Interviewer: The target is Uncharacterized FAD-binding protein C1783.01 from Schizosaccharomyces pombe: YGIFAAPILDVRVLTNPGAVKRTYNLCLDISKYPLLEGKDWKIGGSFGIMPPNSDAEVLHLAHLLKIPQHELYVTKVLRTNGGRWPTIWGEDKPRCLYTSLYHIFKWCSDFISKPPTKSLIRLLAEHTLNPVEKSVLLALSDFRQDESYCRICTQSCVTLPDILEAFPSCHPPVDHLISALPQLMPRWYSISNDPSLANKRLEMAFTVQEYHSPNGQSRTGICTGFLEDLALAFLKARHDGSLANKKFTVPMFRGVQQNPFAK

The starting antibody Fv, numbered sequentially along each chain, is: VH: EVQLVQSGAEVKKPGESLRISCKGSGYTFTSYYMHWVRQAPGQGLEWMGGISPSSGGTGYNQKFKGRVTISADKSISTAYLQWSSLKASDTAMYYCARSYDLGYEQSWFDPWGQGTLVTVSS VL: AIQLTQSPSSLSASVGDRVTITCSATQSLSYMHWYLQKPGQSPQLLIYLGSDRASGVPDRFSGSGSGTDFTLKISRVEAEDVGVYYCMQSLRYPWTFGQGTKVEIK

Here is the predicted structure of the unmutated complex.
Amino acid sequence: YGIFAAPILDVRVLTNPGAVKRTYNLCLDISKYPLLEGKDWKIGGSFGIMPPNSDAEVLHLAHLLKIPQHELYVTKVLRTNGGRWPTIWGEDKPRCLYTSLYHIFKWCSDFISKPPTKSLIRLLAEHTLNPVEKSVLLALSDFRQDESYCRICTQSCVTLPDILEAFPSCHPPVDHLISALPQLMPRWYSISNDPSLANKRLEMAFTVQEYHSPNGQSRTGICTGFLEDLALAFLKARHDGSLANKKFTVPMFRGVQQNPFAK
Amino acid sequence: EVQLVQSGAEVKKPGESLRISCKGSGYTFTSYYMHWVRQAPGQGLEWMGGISPSSGGTGYNQKFKGRVTISADKSISTAYLQWSSLKASDTAMYYCARSYDLGYEQSWFDPWGQGTLVTVSS
Amino acid sequence: AIQLTQSPSSLSASVGDRVTITCSATQSLSYMHWYLQKPGQSPQLLIYLGSDRASGVPDRFSGSGSGTDFTLKISRVEAEDVGVYYCMQSLRYPWTFGQGTKVEIK
Repeated sequence: YGIFAAPILDVRVLTNPGAVKRTYNLCLDISKYPLLEGKDWKIGGSFGIMPPNSDAEVLHLAHLLKIPQHELYVTKVLRTNGGRWPTIWGEDKPRCLYTSLYHIFKWCSDFISKPPTKSLIRLLAEHTLNPVEKSVLLALSDFRQDESYCRICTQSCVTLPDILEAFPSCHPPVDHLISALPQLMPRWYSISNDPSLANKRLEMAFTVQEYHSPNGQSRTGICTGFLEDLALAFLKARHDGSLANKKFTVPMFRGVQQNPFAK
Repeated sequence: EVQLVQSGAEVKKPGESLRISCKGSGYTFTSYYMHWVRQAPGQGLEWMGGISPSSGGTGYNQKFKGRVTISADKSISTAYLQWSSLKASDTAMYYCARSYDLGYEQSWFDPWGQGTLVTVSS
Repeated sequence: AIQLTQSPSSLSASVGDRVTITCSATQSLSYMHWYLQKPGQSPQLLIYLGSDRASGVPDRFSGSGSGTDFTLKISRVEAEDVGVYYCMQSLRYPWTFGQGTKVEIK
């Protein structure tokens, strides 16, 4: 991919005592970032991070879909029509990809950050055996009114795994599901320093986005949760003296650099 | 050696003000948060609040908010706990404690100060 | 706030006994931290991040657990292990301690 694996050089906890929200600063090494357009980084610019789903979420989804664990990691040959799988950058030429269901769910499919679309819910209804469960899914996917969908799916922060748990007779074909799921999209962050003046180091701050599942469990946003997991592991490794044995990288790419105000 | 040295015991009357101190040595004072923990006589430990010495940011247990002020002077590596008006119920041992902060769920106290006994009686 | 409940509240043990102290939380946690307050002293760190021993803590002390139930064990108690043991959580402010477990050595 055209995504750069930026090493983490430093993490600082910015969370004040007593704070309800958690905040961190990351320092990334961009010294080896390819200069595709010959332009330097600029203060006030942005960059994108490609967050993966957590392994726990991928394994949970595989369990709900009844995918045997050995089958999840089997390398398969996929022929693409371009653009979508397993890339987000709109490649327009068909090619063969060597990948697994794990890699697709880990890096390519967004099944957590948003409620399932009505069209995805309709696909689920079409593969639901229990008539009561099917009728509920059909009602949620009804394009003629939004009240049930908004109340149940949107306002309650329902995810695809939540629906699969609630509707155990729902057995969608995995190939159809993958085709219907949205792609994981990058998350955008502001550069808080001038990397051209700071020896090609990029600094950013992030606040962890928390929300609650329908059963009241705390959940984090995909990207800020991913970044926090890296930050926690880095801080622990530095404390334990094991940093040299571990690799901490953020998958990132240069965003559109803003026109400076005084230019 | 990392040490936290607190000011000496205090005997006060209700309504009086008091500021106690905690001086850190053997480490970079601004790199770690400082906290205050209360232990009433014969009782357990209660977190009162803490401060980031580098930013000056503070946070308080709601039980003590408005009753105490936490501050720090980074030029002398010292944290403070202050009351504007003491009550008899403020009689307790007060500890400062430095935290290791490795992020979410990954914080603990090491070391602790020796404690400052505050006695408030008429 | 997250409440931590220790069991037992007190115990008496002989040198060489195995001692087990439990800490139950009202909310799921990944890590528990443990402190020992010896008579007349300030608390001192014993176990952090669930199972890591602080510098100078003998290997007879061990911590374990996850979710809502955590355990501190002393495999062979020594006379110097007398004091009050406290668990602590740092998941949510306010940070809270257990009520303490008093350990006496006879």

Nothing here is measured; all structures and binding outcomes are computed predictions.

Is the heavy S31G + heavy S54N + light L91Y variant a stronger binder?

Designer: No, it's predicted to be weaker. None of these positions holds a steady target contact before or after, so the contacts don't explain the drop.

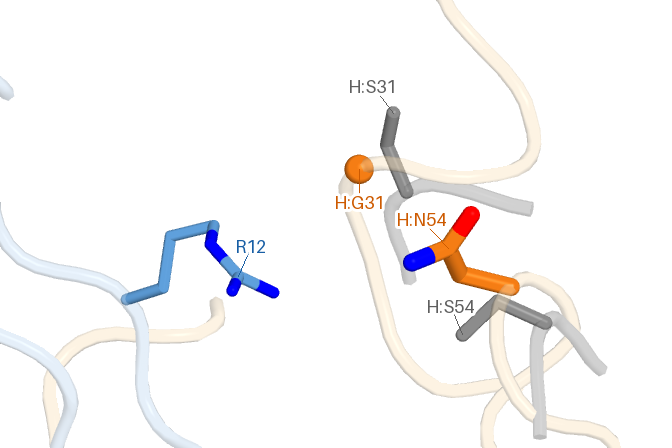
Heavy S54N and heavy S31G appear with target R12, with old side chains gray, new ones orange and target residues blue. These views use one predicted model apiece and draw its polar contacts as dashes; the description keeps to bonds found in a majority of the models.

Interviewer: Which direction does binding move with heavy D101N + light L91Y?

Designer: Nowhere; the prediction stays flat. Heavy D101 only grazes target V13, whereas the uncharged asparagine rests against it. Light Y91 brushes target S218 and light D52 gains a salt bridge to target K236, without evident benefit.

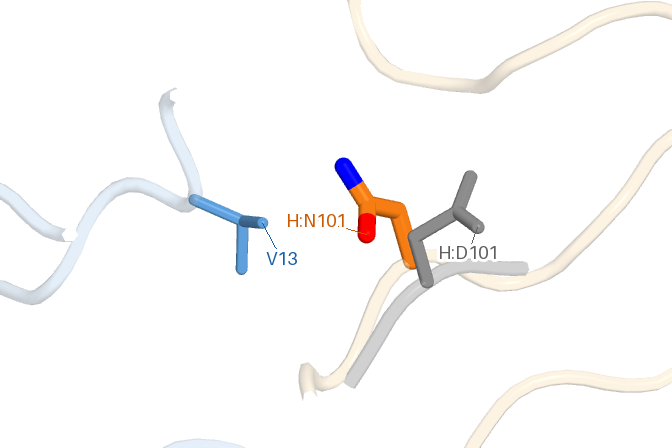
Heavy D101N is shown with target V13.

Interviewer: What verdict would you give heavy S31E + heavy S54N + heavy S107N?

Designer: Unfavourable; predicted binding goes down. Neither the old nor the new residues steadily engage the target. Light R92 even gains a hydrogen bond to target S218, so the loss is unexplained.

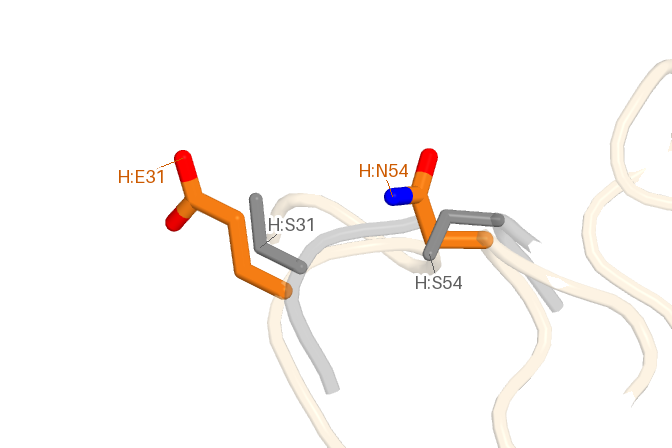
Heavy S31E and heavy S54N have no target residue near enough to draw.

Interviewer: Does heavy Y33T + heavy Q106L + light Y48S bind more strongly?

Designer: No, it's predicted to be far weaker, with no reliable placement on the target. In the parent, heavy Y33 and heavy Q106 hydrogen-bond to the target backbone at T15 and L232, and light Y48 bonds to target H239. Threonine and serine may be too short, and leucine's side chain cannot hydrogen-bond, but no swap can be blamed individually.

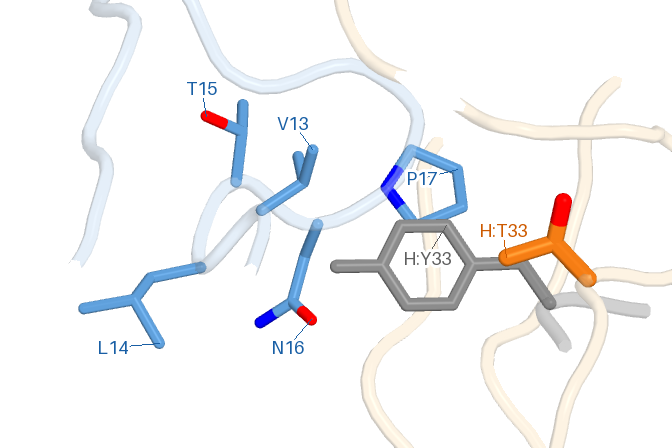
Heavy Y33T appears with target residues V13 through P17.

Interviewer: Which way does heavy Y100H + light Q27R take binding?

Designer: Slightly upward in the model, making this the new parent. In CDR-H3, heavy Y100 lies against target H239, a contact the smaller histidine gives up. Light position 27 has no steady contact either way, so the contacts don't account for the gain.

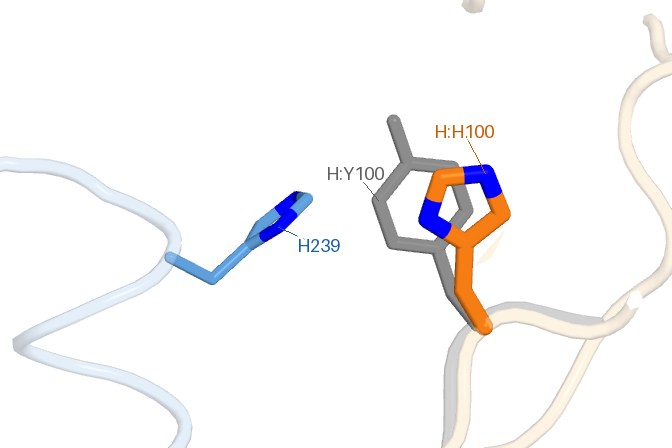
Heavy Y100H is shown with target H239.

Interviewer: What's your verdict on light Y48H + light R92W?

Designer: Strongly unfavourable; predicted binding falls sharply and the pose becomes uncertain. The parent's light Y48 only skims target H239, but light R92 forms a salt bridge with target E210. Bulky, neutral tryptophan cannot replace that pairing, a plausible cause, though the swaps aren't separated.

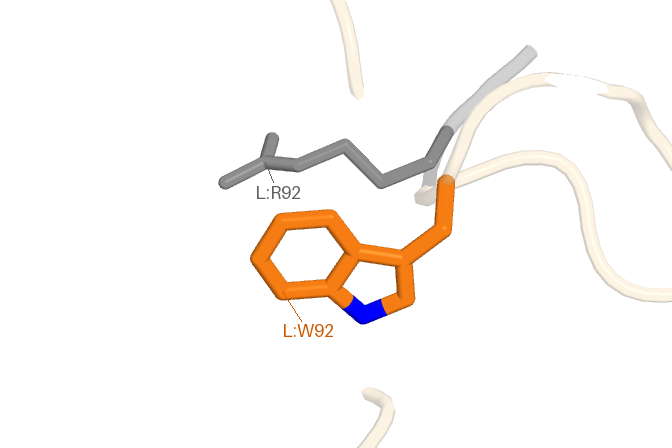
Light R92W is shown with the old binder laid onto the new pose and no target residue near enough to draw.

Interviewer: Is heavy S31E + heavy Y104R a stronger binder?

Designer: No, it's expected to bind about as well. Heavy R104 keeps the tyrosine's packing against target R22, E228 and L232, and its backbone hydrogen bond to target Y24. It adds a salt bridge to target E228, perhaps offset by repulsion from target R22. Heavy E31 finds no lasting partner.

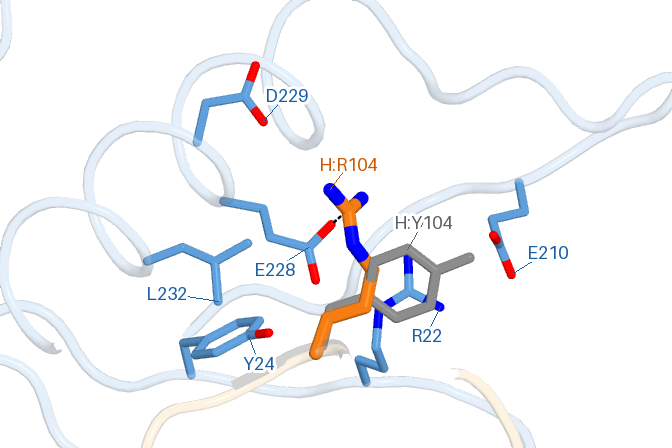
Heavy Y104R appears among target R22, Y24, E228 and L232.

Interviewer: Where does binding go with heavy D101N + light L91Y on the current parent?

Designer: It stays level in the model. Heavy N101 again settles against target V13, while light Y91 makes no steady contact. Elsewhere contacts trade off: heavy S55 bonds to target N16, but heavy H35 leaves target P17.

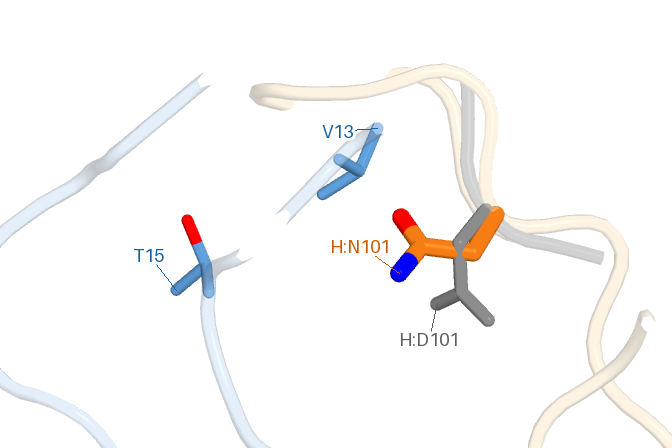
Heavy D101N is drawn with target V13 and T15.

Interviewer: How would you judge heavy Y104R + light L91Y?

Designer: Mildly favourable; predicted binding rises slightly, and both swaps join the parent. Heavy R104 again preserves the packing and pairs with target E228. Light Y91, larger than leucine, just reaches target R22 and E210. Each swap has appeared in a neutral variant, so the combination may matter.

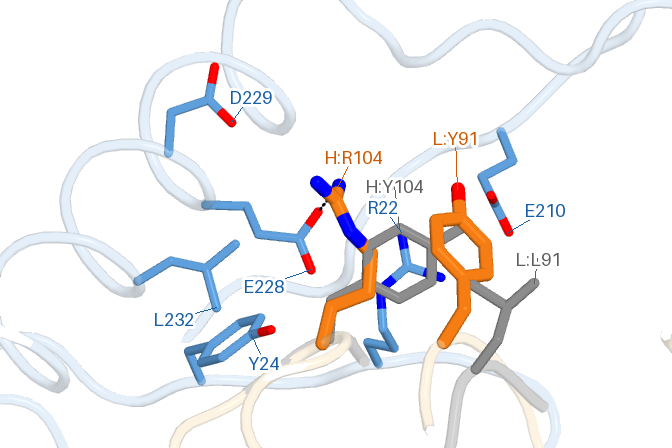
Heavy Y104R and light L91Y appear with target R22, Y24, E210, E228 and L232.

Interviewer: Does heavy S54N + heavy D101N strengthen binding?

Designer: No, predicted binding is about the same. Heavy D101 already sits against target V13 in this parent, and the similarly sized asparagine does likewise. Heavy position 54 stays uninvolved.

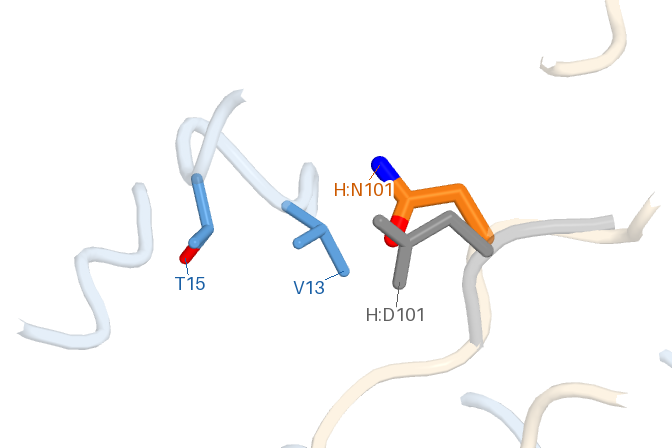
Target V13 and T15 are shown beside heavy D101N.

Interviewer: Which direction does binding move with heavy D101N + light S28W?

Designer: Nowhere, by the prediction. Heavy N101 adds a hydrogen bond to the backbone of target V13, plausibly because its amide can donate one where aspartate cannot. Light W28, despite its size, has no steadier contact than the serine.

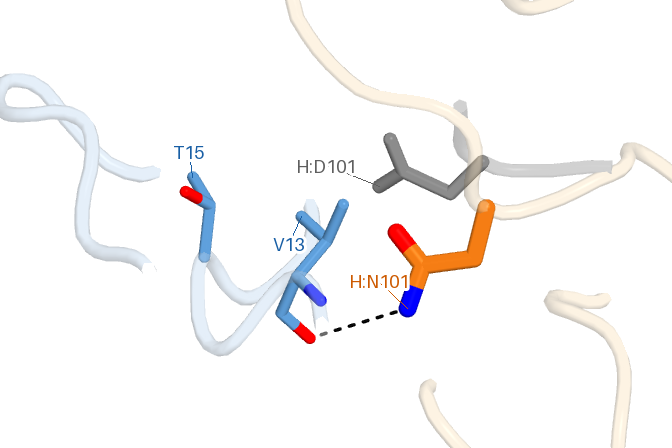
Heavy D101N appears alongside target V13 and T15.

Interviewer: What verdict does heavy S31E + heavy D101N get?

Designer: Neutral; computed binding is flat. The same bond to target V13 appears, while heavy E31 engages nothing steadily. An extra hydrogen bond need not improve a design, perhaps because both partners must give up water to form it.

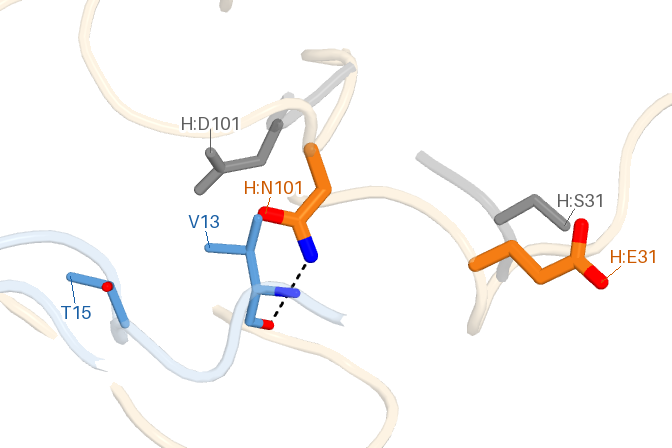
Heavy D101N and heavy S31E are drawn with target V13 and T15.

Interviewer: Is the heavy Y33I variant a stronger binder?

Designer: No, it's modelled as about equal, so the tyrosine stays. Its ring lies against target P17, which isoleucine only brushes, while heavy S55 gains a bond to target N16. The ring appears dispensable in this parent, at least when another hydrophobic side chain replaces it.

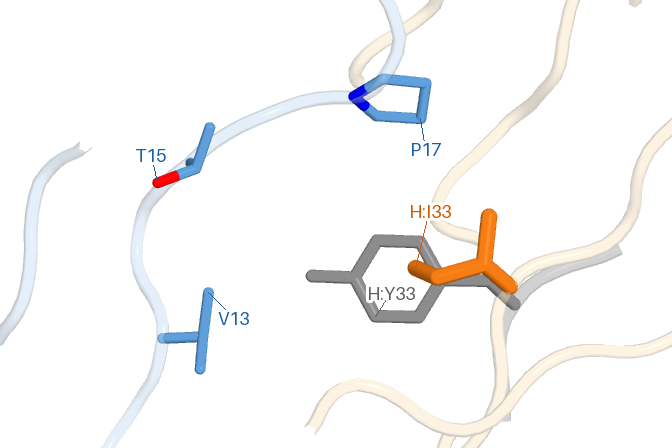
Heavy Y33I is shown with target V13, T15 and P17.

Interviewer: Which way does binding go with heavy S54N + heavy D101N + light S30K?

Designer: Slightly upward in the prediction, and all three carry forward. Heavy N101 keeps the contact with target V13; the other two positions have no steady partner. The heavy pair alone is neutral on the same parent, which points to light S30K. Its positive charge might act at a distance, but no contact shows that.

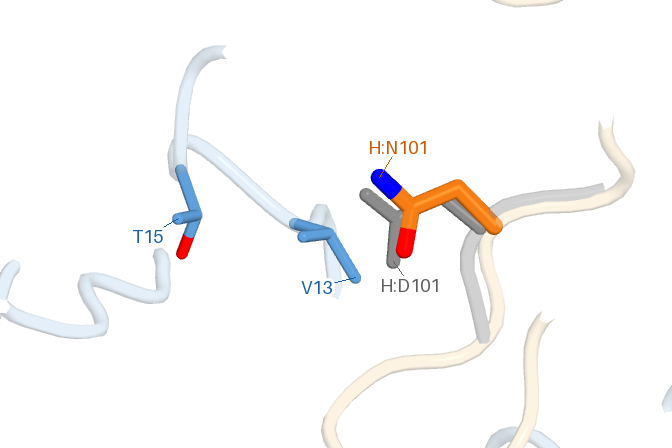
Heavy D101N is pictured near target V13 and T15.

Interviewer: What's the verdict on heavy S107N + light S90T?

Designer: Favourable; predicted binding edges up, and this becomes the parent. Neither position holds a target contact before or after. Light D52 is no longer close to the like-charged target D240, but that also happens in variants that don't improve, so the cause is unclear.

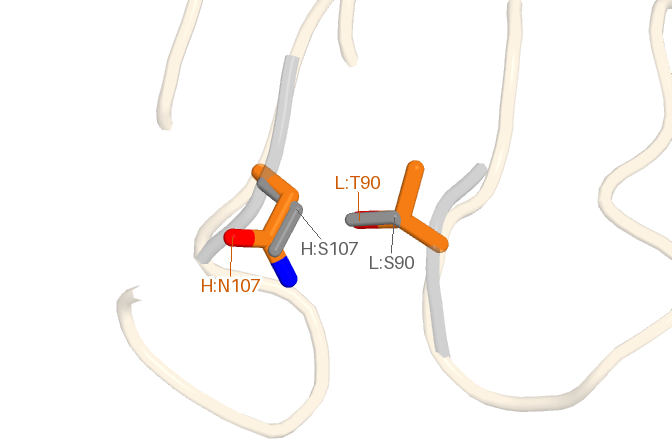
Heavy S107N and light S90T appear with no target residue close enough to draw.

Interviewer: Does light Y31K + light Y91R bind more strongly?

Designer: No, it's predicted to be weaker, so both tyrosines stay. Light Y31 grazes target K236, and light Y91 grazes target R22 and E210; their replacements lose those contacts. New positive charges near target K236 and R22 may be repelled, though the swaps aren't tried separately. Heavy R104 gains a salt bridge to target E210, which apparently doesn't compensate.

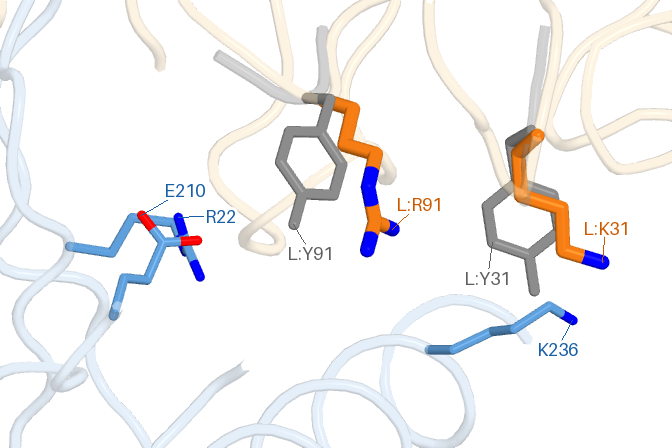
Light Y91R and light Y31K are shown with target R22, E210 and K236.

Interviewer: Which design is best overall?

Designer: The one carrying heavy S54N + Y100H + D101N + Y104R + S107N and light Q27R + S30K + S90T + L91Y. Its slight gains add up to far better predicted binding than the start, with a confidently modelled interface: VH: EVQLVQSGAEVKKPGESLRISCKGSGYTFTSYYMHWVRQAPGQGLEWMGGISPNSGGTGYNQKFKGRVTISADKSISTAYLQWSSLKASDTAMYYCARSHNLGREQNWFDPWGQGTLVTVSS VL: AIQLTQSPSSLSASVGDRVTITCSATRSLKYMHWYLQKPGQSPQLLIYLGSDRASGVPDRFSGSGSGTDFTLKISRVEAEDVGVYYCMQTYRYPWTFGQGTKVEIK

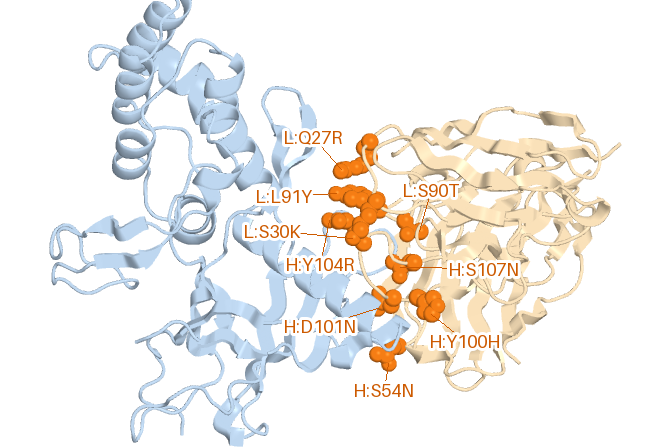
The whole final complex shows the target in pale blue, the binder in pale orange and the changed side chains as orange spheres.

Interviewer: What does this target want from a binder?

Designer: The predictions favour CDR-H3 lying along the target's helical surface. Hydrophobic heavy L102 covers target L235 and H239, aromatic heavy W108 also meets target H239, and the amide of heavy Q106 bonds to the backbone of target L232. Heavy position 104 suits a long side chain, tyrosine or arginine, with arginine also pairing with target E228.

Around target P17, the favoured design uses the rings of heavy Y33 and light Y93 plus the backbone of heavy G59, though isoleucine is tolerated at heavy 33. Heavy 101 accepts aspartate or asparagine against target V13, and positive light R92 pairs with target E210.

The predictions disfavour stripping the hydrogen-bonding side chains from heavy 33, heavy 106 and light 48 together, replacing light R92 along with light Y48, or making both light 31 and light 91 positive. Positions without direct contacts can shift predicted binding either way, so judge each combination as a whole.